# An antibody Fv against a bacterial HNH domain protein

The target is a bacterial HNH domain-containing protein, and the site spans helices and neighbouring loops.

Target sequence: MSENSGLAIPKPQWKKKRKRHKQSILNTARGTCFLCARLHNDLREKYTEEHHIIFGSGQRDISEAEGLKVDLCLDHHRAGPEAVHNNQEMRELLCRIVQEEYEKSHTREEWMDISRKNYLE

Starting Fv: VH: EVQLVQSGAEVKKPGASVKVSCKASGYTFKYYPIHWVRQAPGQGLEWIGYIYPGNGKTTYRRKFQGRVTMTADTSTSTVYMELSSLRSEDTAVYYCARSDLSGYLGWYIYWGQGTLVTVSS VL: DVQVTQSPSSLSASVGDRVTITCRSSQSLPEELANLLLSWYLHKPGKAPQLLIYEASTRASGVPDRFSGSGSGTDFTLTISSLQPEDFATYYCQQQSTGSITFGQGTKVEIK

Predicted structure:
Amino acid sequence: MSENSGLAIPKPQWKKKRKRHKQSILNTARGTCFLCARLHNDLREKYTEEHHIIFGSGQRDISEAEGLKVDLCLDHHRAGPEAVHNNQEMRELLCRIVQEEYEKSHTREEWMDISRKNYLE
Amino acid sequence: EVQLVQSGAEVKKPGASVKVSCKASGYTFKYYPIHWVRQAPGQGLEWIGYIYPGNGKTTYRRKFQGRVTMTADTSTSTVYMELSSLRSEDTAVYYCARSDLSGYLGWYIYWGQGTLVTVSS
Amino acid sequence: DVQVTQSPSSLSASVGDRVTITCRSSQSLPEELANLLLSWYLHKPGKAPQLLIYEASTRASGVPDRFSGSGSGTDFTLTISSLQPEDFATYYCQQQSTGSITFGQGTKVEIK
């Protein structure tokens, strides 16, 4: 394990540990596309990629730190007509979903601090 | 608060059709699928299908394919379920139900009050 | 296609009893996914069903802690640790599958 700090290294001690990926706040299963399941009730196992829901400069780290992410198949991530890369309505749908879940345990102000946009209006 | 309010009881003859409405309030209608579930006297709960109101996409249990049609009117936030070619076995209480956004489609937090449909000669 | 079988179909119990209802699914999904797709409902005559447990073991908001869900994969259990007078009802498990949602046949819990 290695240290994540940029500070000067103090005298040697014991090893460090790799930081874990935070689990999504939306309970999901590996190998299941969230949008296939949500939109089409399609639960078949697929190749999936992790999608960080809040996009923008510096916001990928926020999505990871807060678990604002889902697994998507290629058709819903990059390639198809419902893909988040090609479809603003799908991007906004995911933002609304994750905001609603986030606000079960956080305030609207906290959401605005991390996302800069309210999707639940 | 989320509410689902259904139309009143119906009495129909075999061979007729019935159309039950479910008016939603307290949330953004187009983003949540509405499911229909029925219970015949002395029987268990039986899933019929769902509609995604934002795009009108429907999925019906195979047993009802060809006899059921679900529609949504976003201007009134109302879902309709029409069941045709009625038989006495279709006598049941019909419920509309809404799932939570944060999971897959599979559980129902909000339910309508139920609509009794009686099919008799 | 998915069969969801509850046991027993009915039972009689006294207030304070521990009640156990089982649910078996014919679905052969990966265990993690199967657990996310299983829920339990309480249903009383004249009322809408009420969600008790989702994702196999998570209590829905407002559900008393005497209700608990357990199990994994294909075999799941609803437990009522100390039955109360308001708990007599019919209980259903439910599992989502591709293209379908299936309820168990129900378990009627009657007060002796």

On the target, the site comprises a stretch from L26 to R44, nearby E82, and a helical face bearing L93, R96, I97 and E100. Numbering is sequential along each chain, not by an antibody scheme. All structures and binding changes here are a model's predictions, not observations.

## Heavy-chain Y31→W, S102→F and Y104→V

Heavy-chain Y31 rests on target L93 and R96, while S102 hydrogen-bonds to target E101 and K104. Heavy-chain Y104 covers target T32, F34 and A37 and bonds to the A29 backbone. These substitutions leave the Fv a weaker predicted binder, so the start remains the running best.

Tryptophan keeps target R96, but phenylalanine exchanges serine's bonds for a backbone bond to target R38, and valine only grazes target N27. Vacating the Y104 patch may be costly, though the three effects cannot be separated.

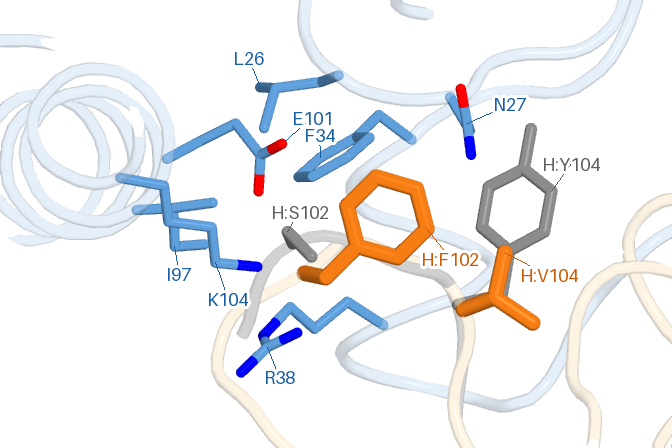
Heavy-chain S102→F and Y104→V near target F34, R38 and E101, with old side chains gray, new ones orange and target residues blue. Each close-up shows one of several predicted models, with close polar atoms joined by dashes; the text follows the consensus of the predictions, so the two can differ.

## Heavy-chain K57→H with light-chain E32→F and S100→N

Heavy-chain K57 lies against target H40, light-chain E32 meets target A29, and light-chain S100 skims target N41. Set against the running best, this variant is predicted to bind about the same, and is not kept.

Histidine adds a hydrogen bond to target H40. Phenylalanine spreads over target N27 to A29 while light-chain L36 loses part of that surface, suggesting an even exchange.

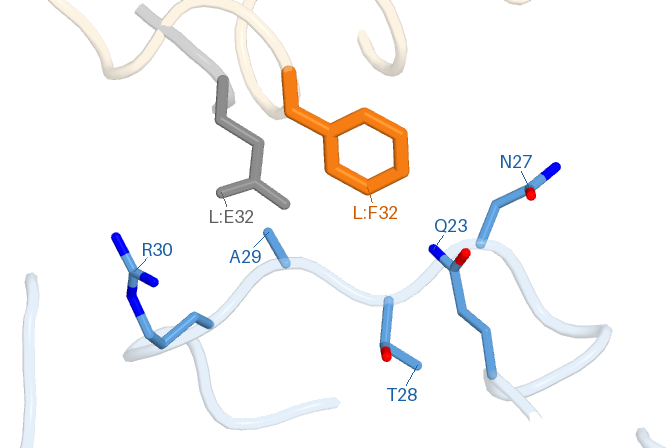
Light-chain E32→F beside target N27, T28 and A29.

## Heavy-chain Y31→H and Y52→L with light-chain S97→E

Heavy-chain Y31 contacts target L93 and R96, heavy-chain Y52 contacts target L39, and the light-chain S97 backbone bonds to target N41. The substitutions are predicted to leave binding essentially unchanged, and the running best stands.

Histidine hydrogen-bonds to target R96, leucine still meets target L39, and glutamate retains the backbone bond. Each probably does enough of its predecessor's job.

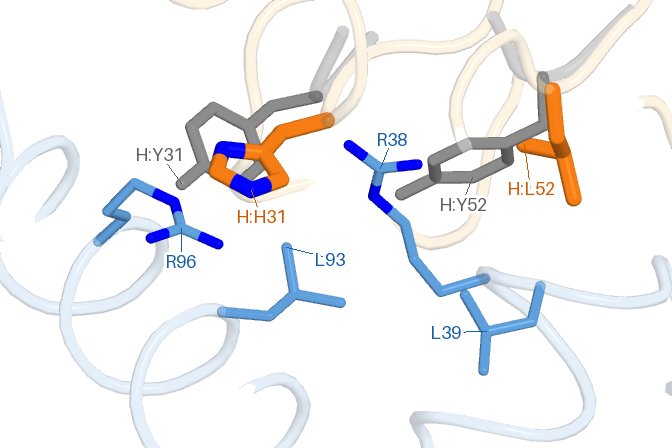
Heavy-chain Y31→H and Y52→L with target L39, L93 and R96.

## Heavy-chain Y50→Q, K57→V and L101→R

Heavy-chain Y50 brushes target L39 to N41, K57 touches target H40, and L101 sits against target R96, I97 and E100. The changes leave a roughly equal binder in the model and are dropped.

Glutamine bonds to target N41, and valine keeps target H40. Arginine forms a salt bridge with target E101 but approaches the positive target K104, so attraction and repulsion may offset each other.

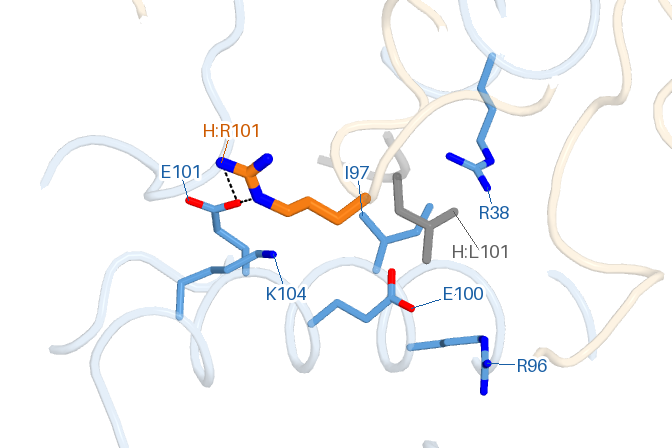
Heavy-chain L101→R among target E100, E101 and K104.

## Heavy-chain G103→L with light-chain L37→V and S100→Y

The heavy-chain G103 backbone bonds to target R38, light-chain L37 leans on target L43, and light-chain S100 hardly reaches target N41. Variant and running best are expected to bind about equally, so nothing is carried forward.

The bond to target R38 goes, and all three new residues make only glancing contact. These losses do not explain why the prediction holds steady.

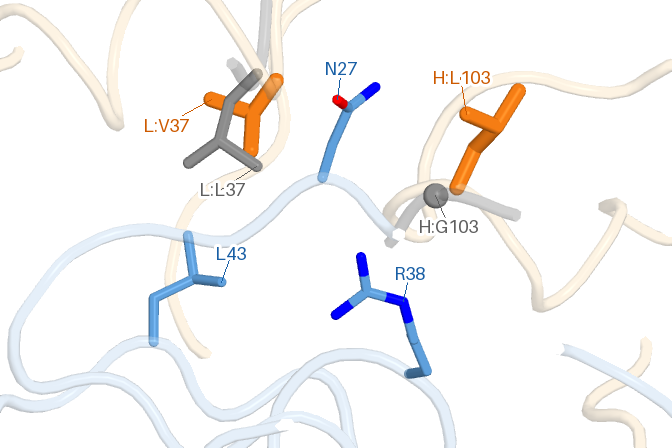
Heavy-chain G103→L and light-chain L37→V with target N27, R38 and L43.

## Light-chain E32→D

Light-chain E32 lies against target A29. Shortening it is predicted to leave binding much as it was, and glutamate stays.

Aspartate makes the same contact, so the extra methylene seems unnecessary.

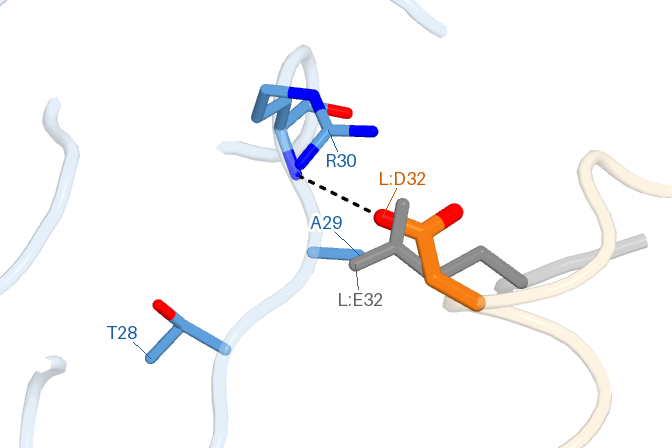
Light-chain E32→D beside target T28, A29 and R30.

## Light-chain Q96→S

Light-chain Q96 hydrogen-bonds to target N41 and touches target L43. Serine leaves the Fv about as good a predicted binder and is not adopted.

The smaller side chain loses the bond, while heavy-chain L105 gains contact with target A37. Either that compensates or the bond contributes little.

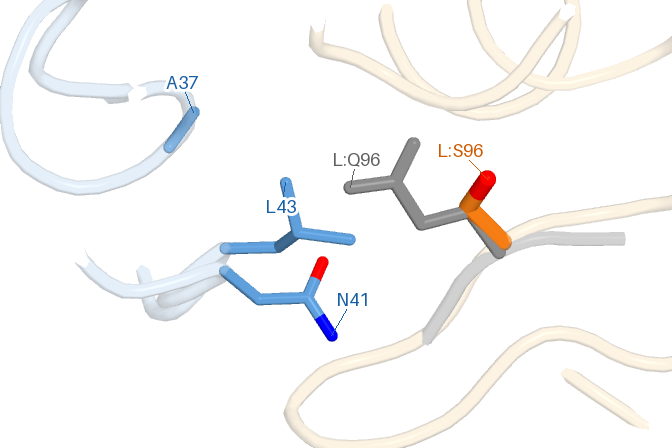
Light-chain Q96→S near target A37, N41 and L43.

## Heavy-chain L105→Q

Heavy-chain L105 rests against target N41. Compared with the running best, the glutamine variant is computed to bind about the same, so leucine remains.

Glutamine instead hydrogen-bonds to the backbone of target A37 and R38. Those bonds may merely repay the cost of taking an amide out of water.

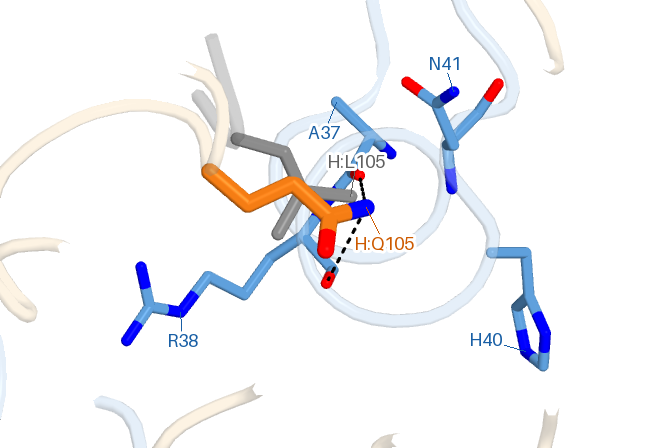
Heavy-chain L105→Q with target A37, R38 and N41.

## Light-chain L29→Y

Light-chain L29 has no consistent contact with the target. Tyrosine is predicted to strengthen binding, and this variant becomes the running best.

The ring reaches target L43, joining light-chain L37 and Q96 around it. The gain belongs to this single substitution, and probably comes from burying more of that hydrophobic side chain.

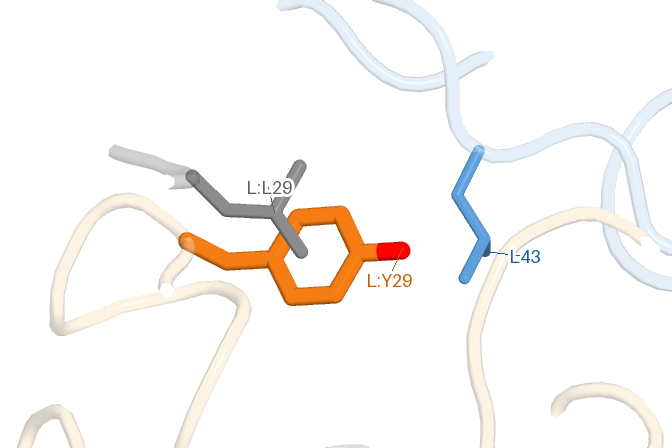
Light-chain L29→Y and target L43.

## Heavy-chain Y104→L with light-chain Q96→P and T98→D

Heavy-chain Y104 covers target T32, F34 and A37 and bonds to target A29 and R38. Light-chain Q96 and T98 bond to target N41 and the L43 backbone, respectively. Replacing them gives a weaker binder in the model, and the variant is discarded.

Leucine retains target F34 and A37, but all those hydrogen bonds disappear. Their loss across both chains is a plausible cause.

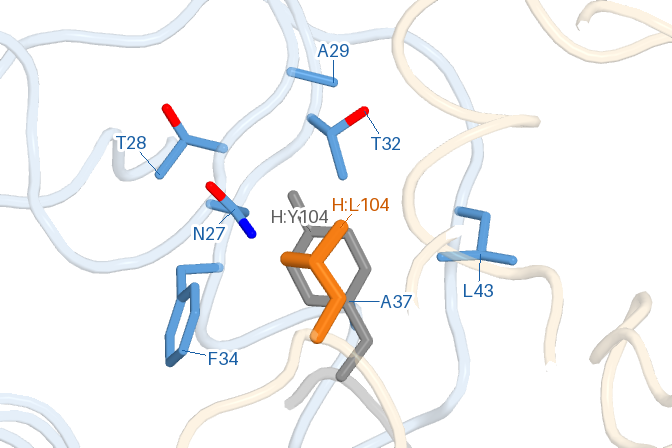
Heavy-chain Y104→L near target A29, T32, F34 and A37.

## Heavy-chain Y31→F and Y104→L with light-chain L37→K

Heavy-chain Y31 meets target L93 and R96, heavy-chain Y104 occupies the patch around target F34, and light-chain L37 touches target L43. Against the running best, this variant is predicted to bind far more weakly, and is rejected.

Phenylalanine keeps only target R96, and leucine leaves the patch to skim target R38 and L39. Lysine still reaches target L43 but brings positive charge near target R38. Repulsion may therefore compound the lost packing.

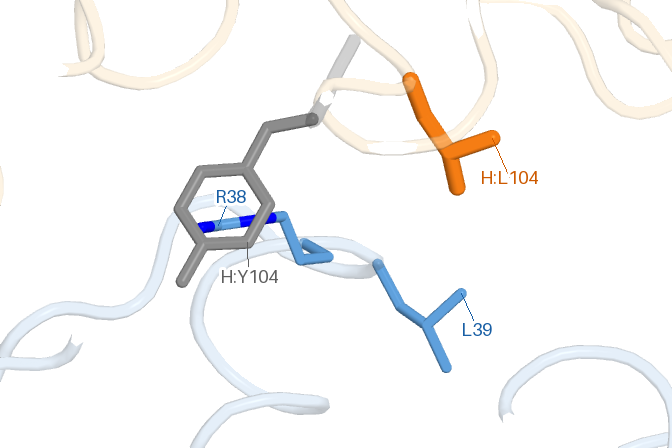
Heavy-chain Y104→L near target R38 and L39, with the old binder laid onto the new pose.

## Light-chain L33→M

Light-chain L33 sits against target A29. Methionine is predicted to weaken binding, so leucine is retained.

Methionine keeps that contact and adds target T32. Elsewhere, packing grows while heavy-chain G103 loses its backbone bond to target R38. That loss, or the cost of ordering a flexible side chain, may matter, but the contacts give no clear answer.

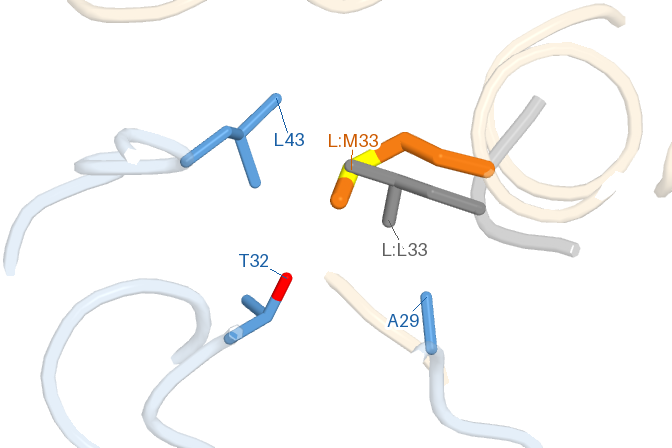
Light-chain L33→M with target A29, T32 and L43.

## Heavy-chain P33→L, S102→A and G103→L

Heavy-chain P33 grazes target R38, S102 bonds to target E101 and K104, and the G103 backbone bonds to target R38. Together the substitutions make a stronger predicted binder, and all three join light-chain Y29 in the running best.

Heavy-chain A102 and L103 both bond to target R38 through their backbones, while heavy-chain L33 remains marginal. Heavy-chain Y50 now bonds to the backbone of target L39 and N41, although heavy-chain D100 loses its salt bridge to target K104. A reseating of the heavy-chain loops seems likely. No substitution can take sole credit, and G103→L brought no gain with its earlier partners.

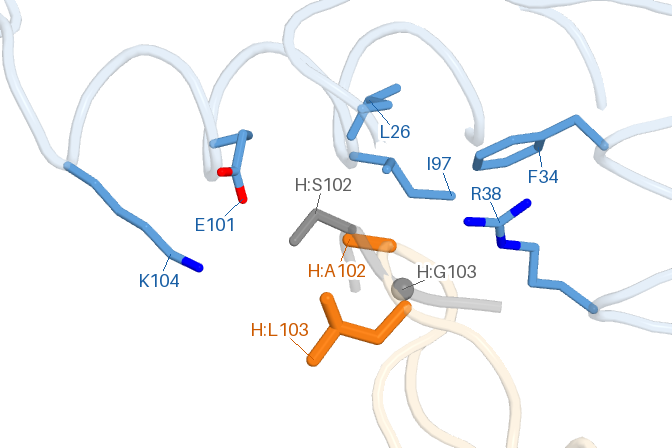
Heavy-chain S102→A and G103→L near target F34, R38, E101 and K104.

## Heavy-chain Y31→F and L105→P with light-chain Q96→L

Heavy-chain Y31 touches target R96, and heavy-chain L105 touches target R38 and N41. Light-chain Q96 bonds to target N41 and the A37 backbone. The substitutions are predicted to weaken binding and are not kept.

Phenylalanine contacts target E92 and R96, proline meets target A37 and R38, and leucine touches target L43 without glutamine's bonds. Since serine was tolerated at light-chain 96 earlier, those bonds may not be the whole explanation; proline could also constrain its loop.

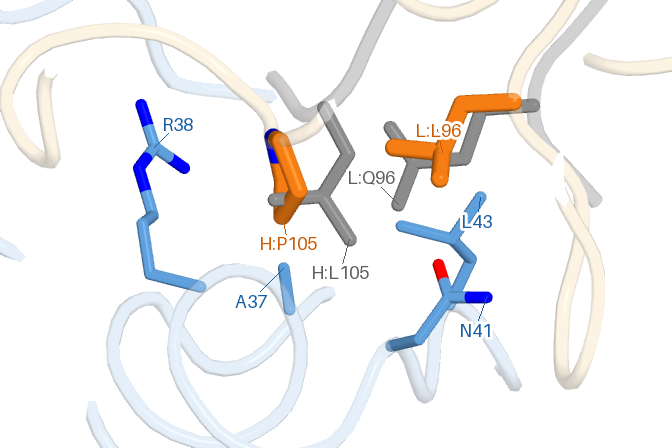
Light-chain Q96→L and heavy-chain L105→P with target A37, R38, N41 and L43.

## The resulting design and what the target wants

The best design combines light-chain L29→Y with heavy-chain P33→L, S102→A and G103→L. It has a confidently modelled interface and is predicted to bind far better than the start.

Final Fv: VH: EVQLVQSGAEVKKPGASVKVSCKASGYTFKYYLIHWVRQAPGQGLEWIGYIYPGNGKTTYRRKFQGRVTMTADTSTSTVYMELSSLRSEDTAVYYCARSDLALYLGWYIYWGQGTLVTVSS VL: DVQVTQSPSSLSASVGDRVTITCRSSQSYPEELANLLLSWYLHKPGKAPQLLIYEASTRASGVPDRFSGSGSGTDFTLTISSLQPEDFATYYCQQQSTGSITFGQGTKVEIK

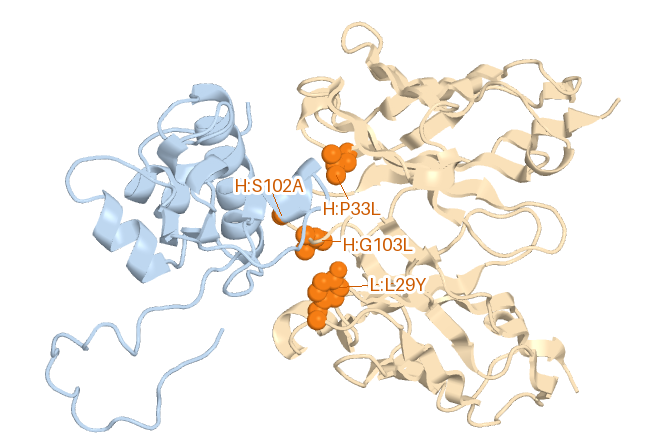
The final complex, with the target pale blue, the binder pale orange and side chains that differ from the start as orange spheres.

The predictions favor backbone hydrogen bonds to target R38 from heavy-chain 101 to 103, and to target N41 from light-chain 97, 99 and 100. In the heavy chain, they favor small A102 and aliphatic L103 together with L33, as a set. Target L43 suits a hydrophobic surround, with tyrosine at light-chain 29 the clearest single gain. Heavy-chain Y50, Y52 and L101 cover target L39, while heavy-chain T28 and Y32 offer hydroxyls to target R96 and E100.

The predictions also favor keeping heavy-chain Y104, whose ring ends up against target A37, R38 and L43. Every variant replacing it fares worse, though each carries other changes. They argue against methionine at light-chain 33 and, less certainly, against positive charge at light-chain 37 or proline at light-chain 96 or heavy-chain 105. An added hydrogen bond or salt bridge does not reliably improve predicted binding here.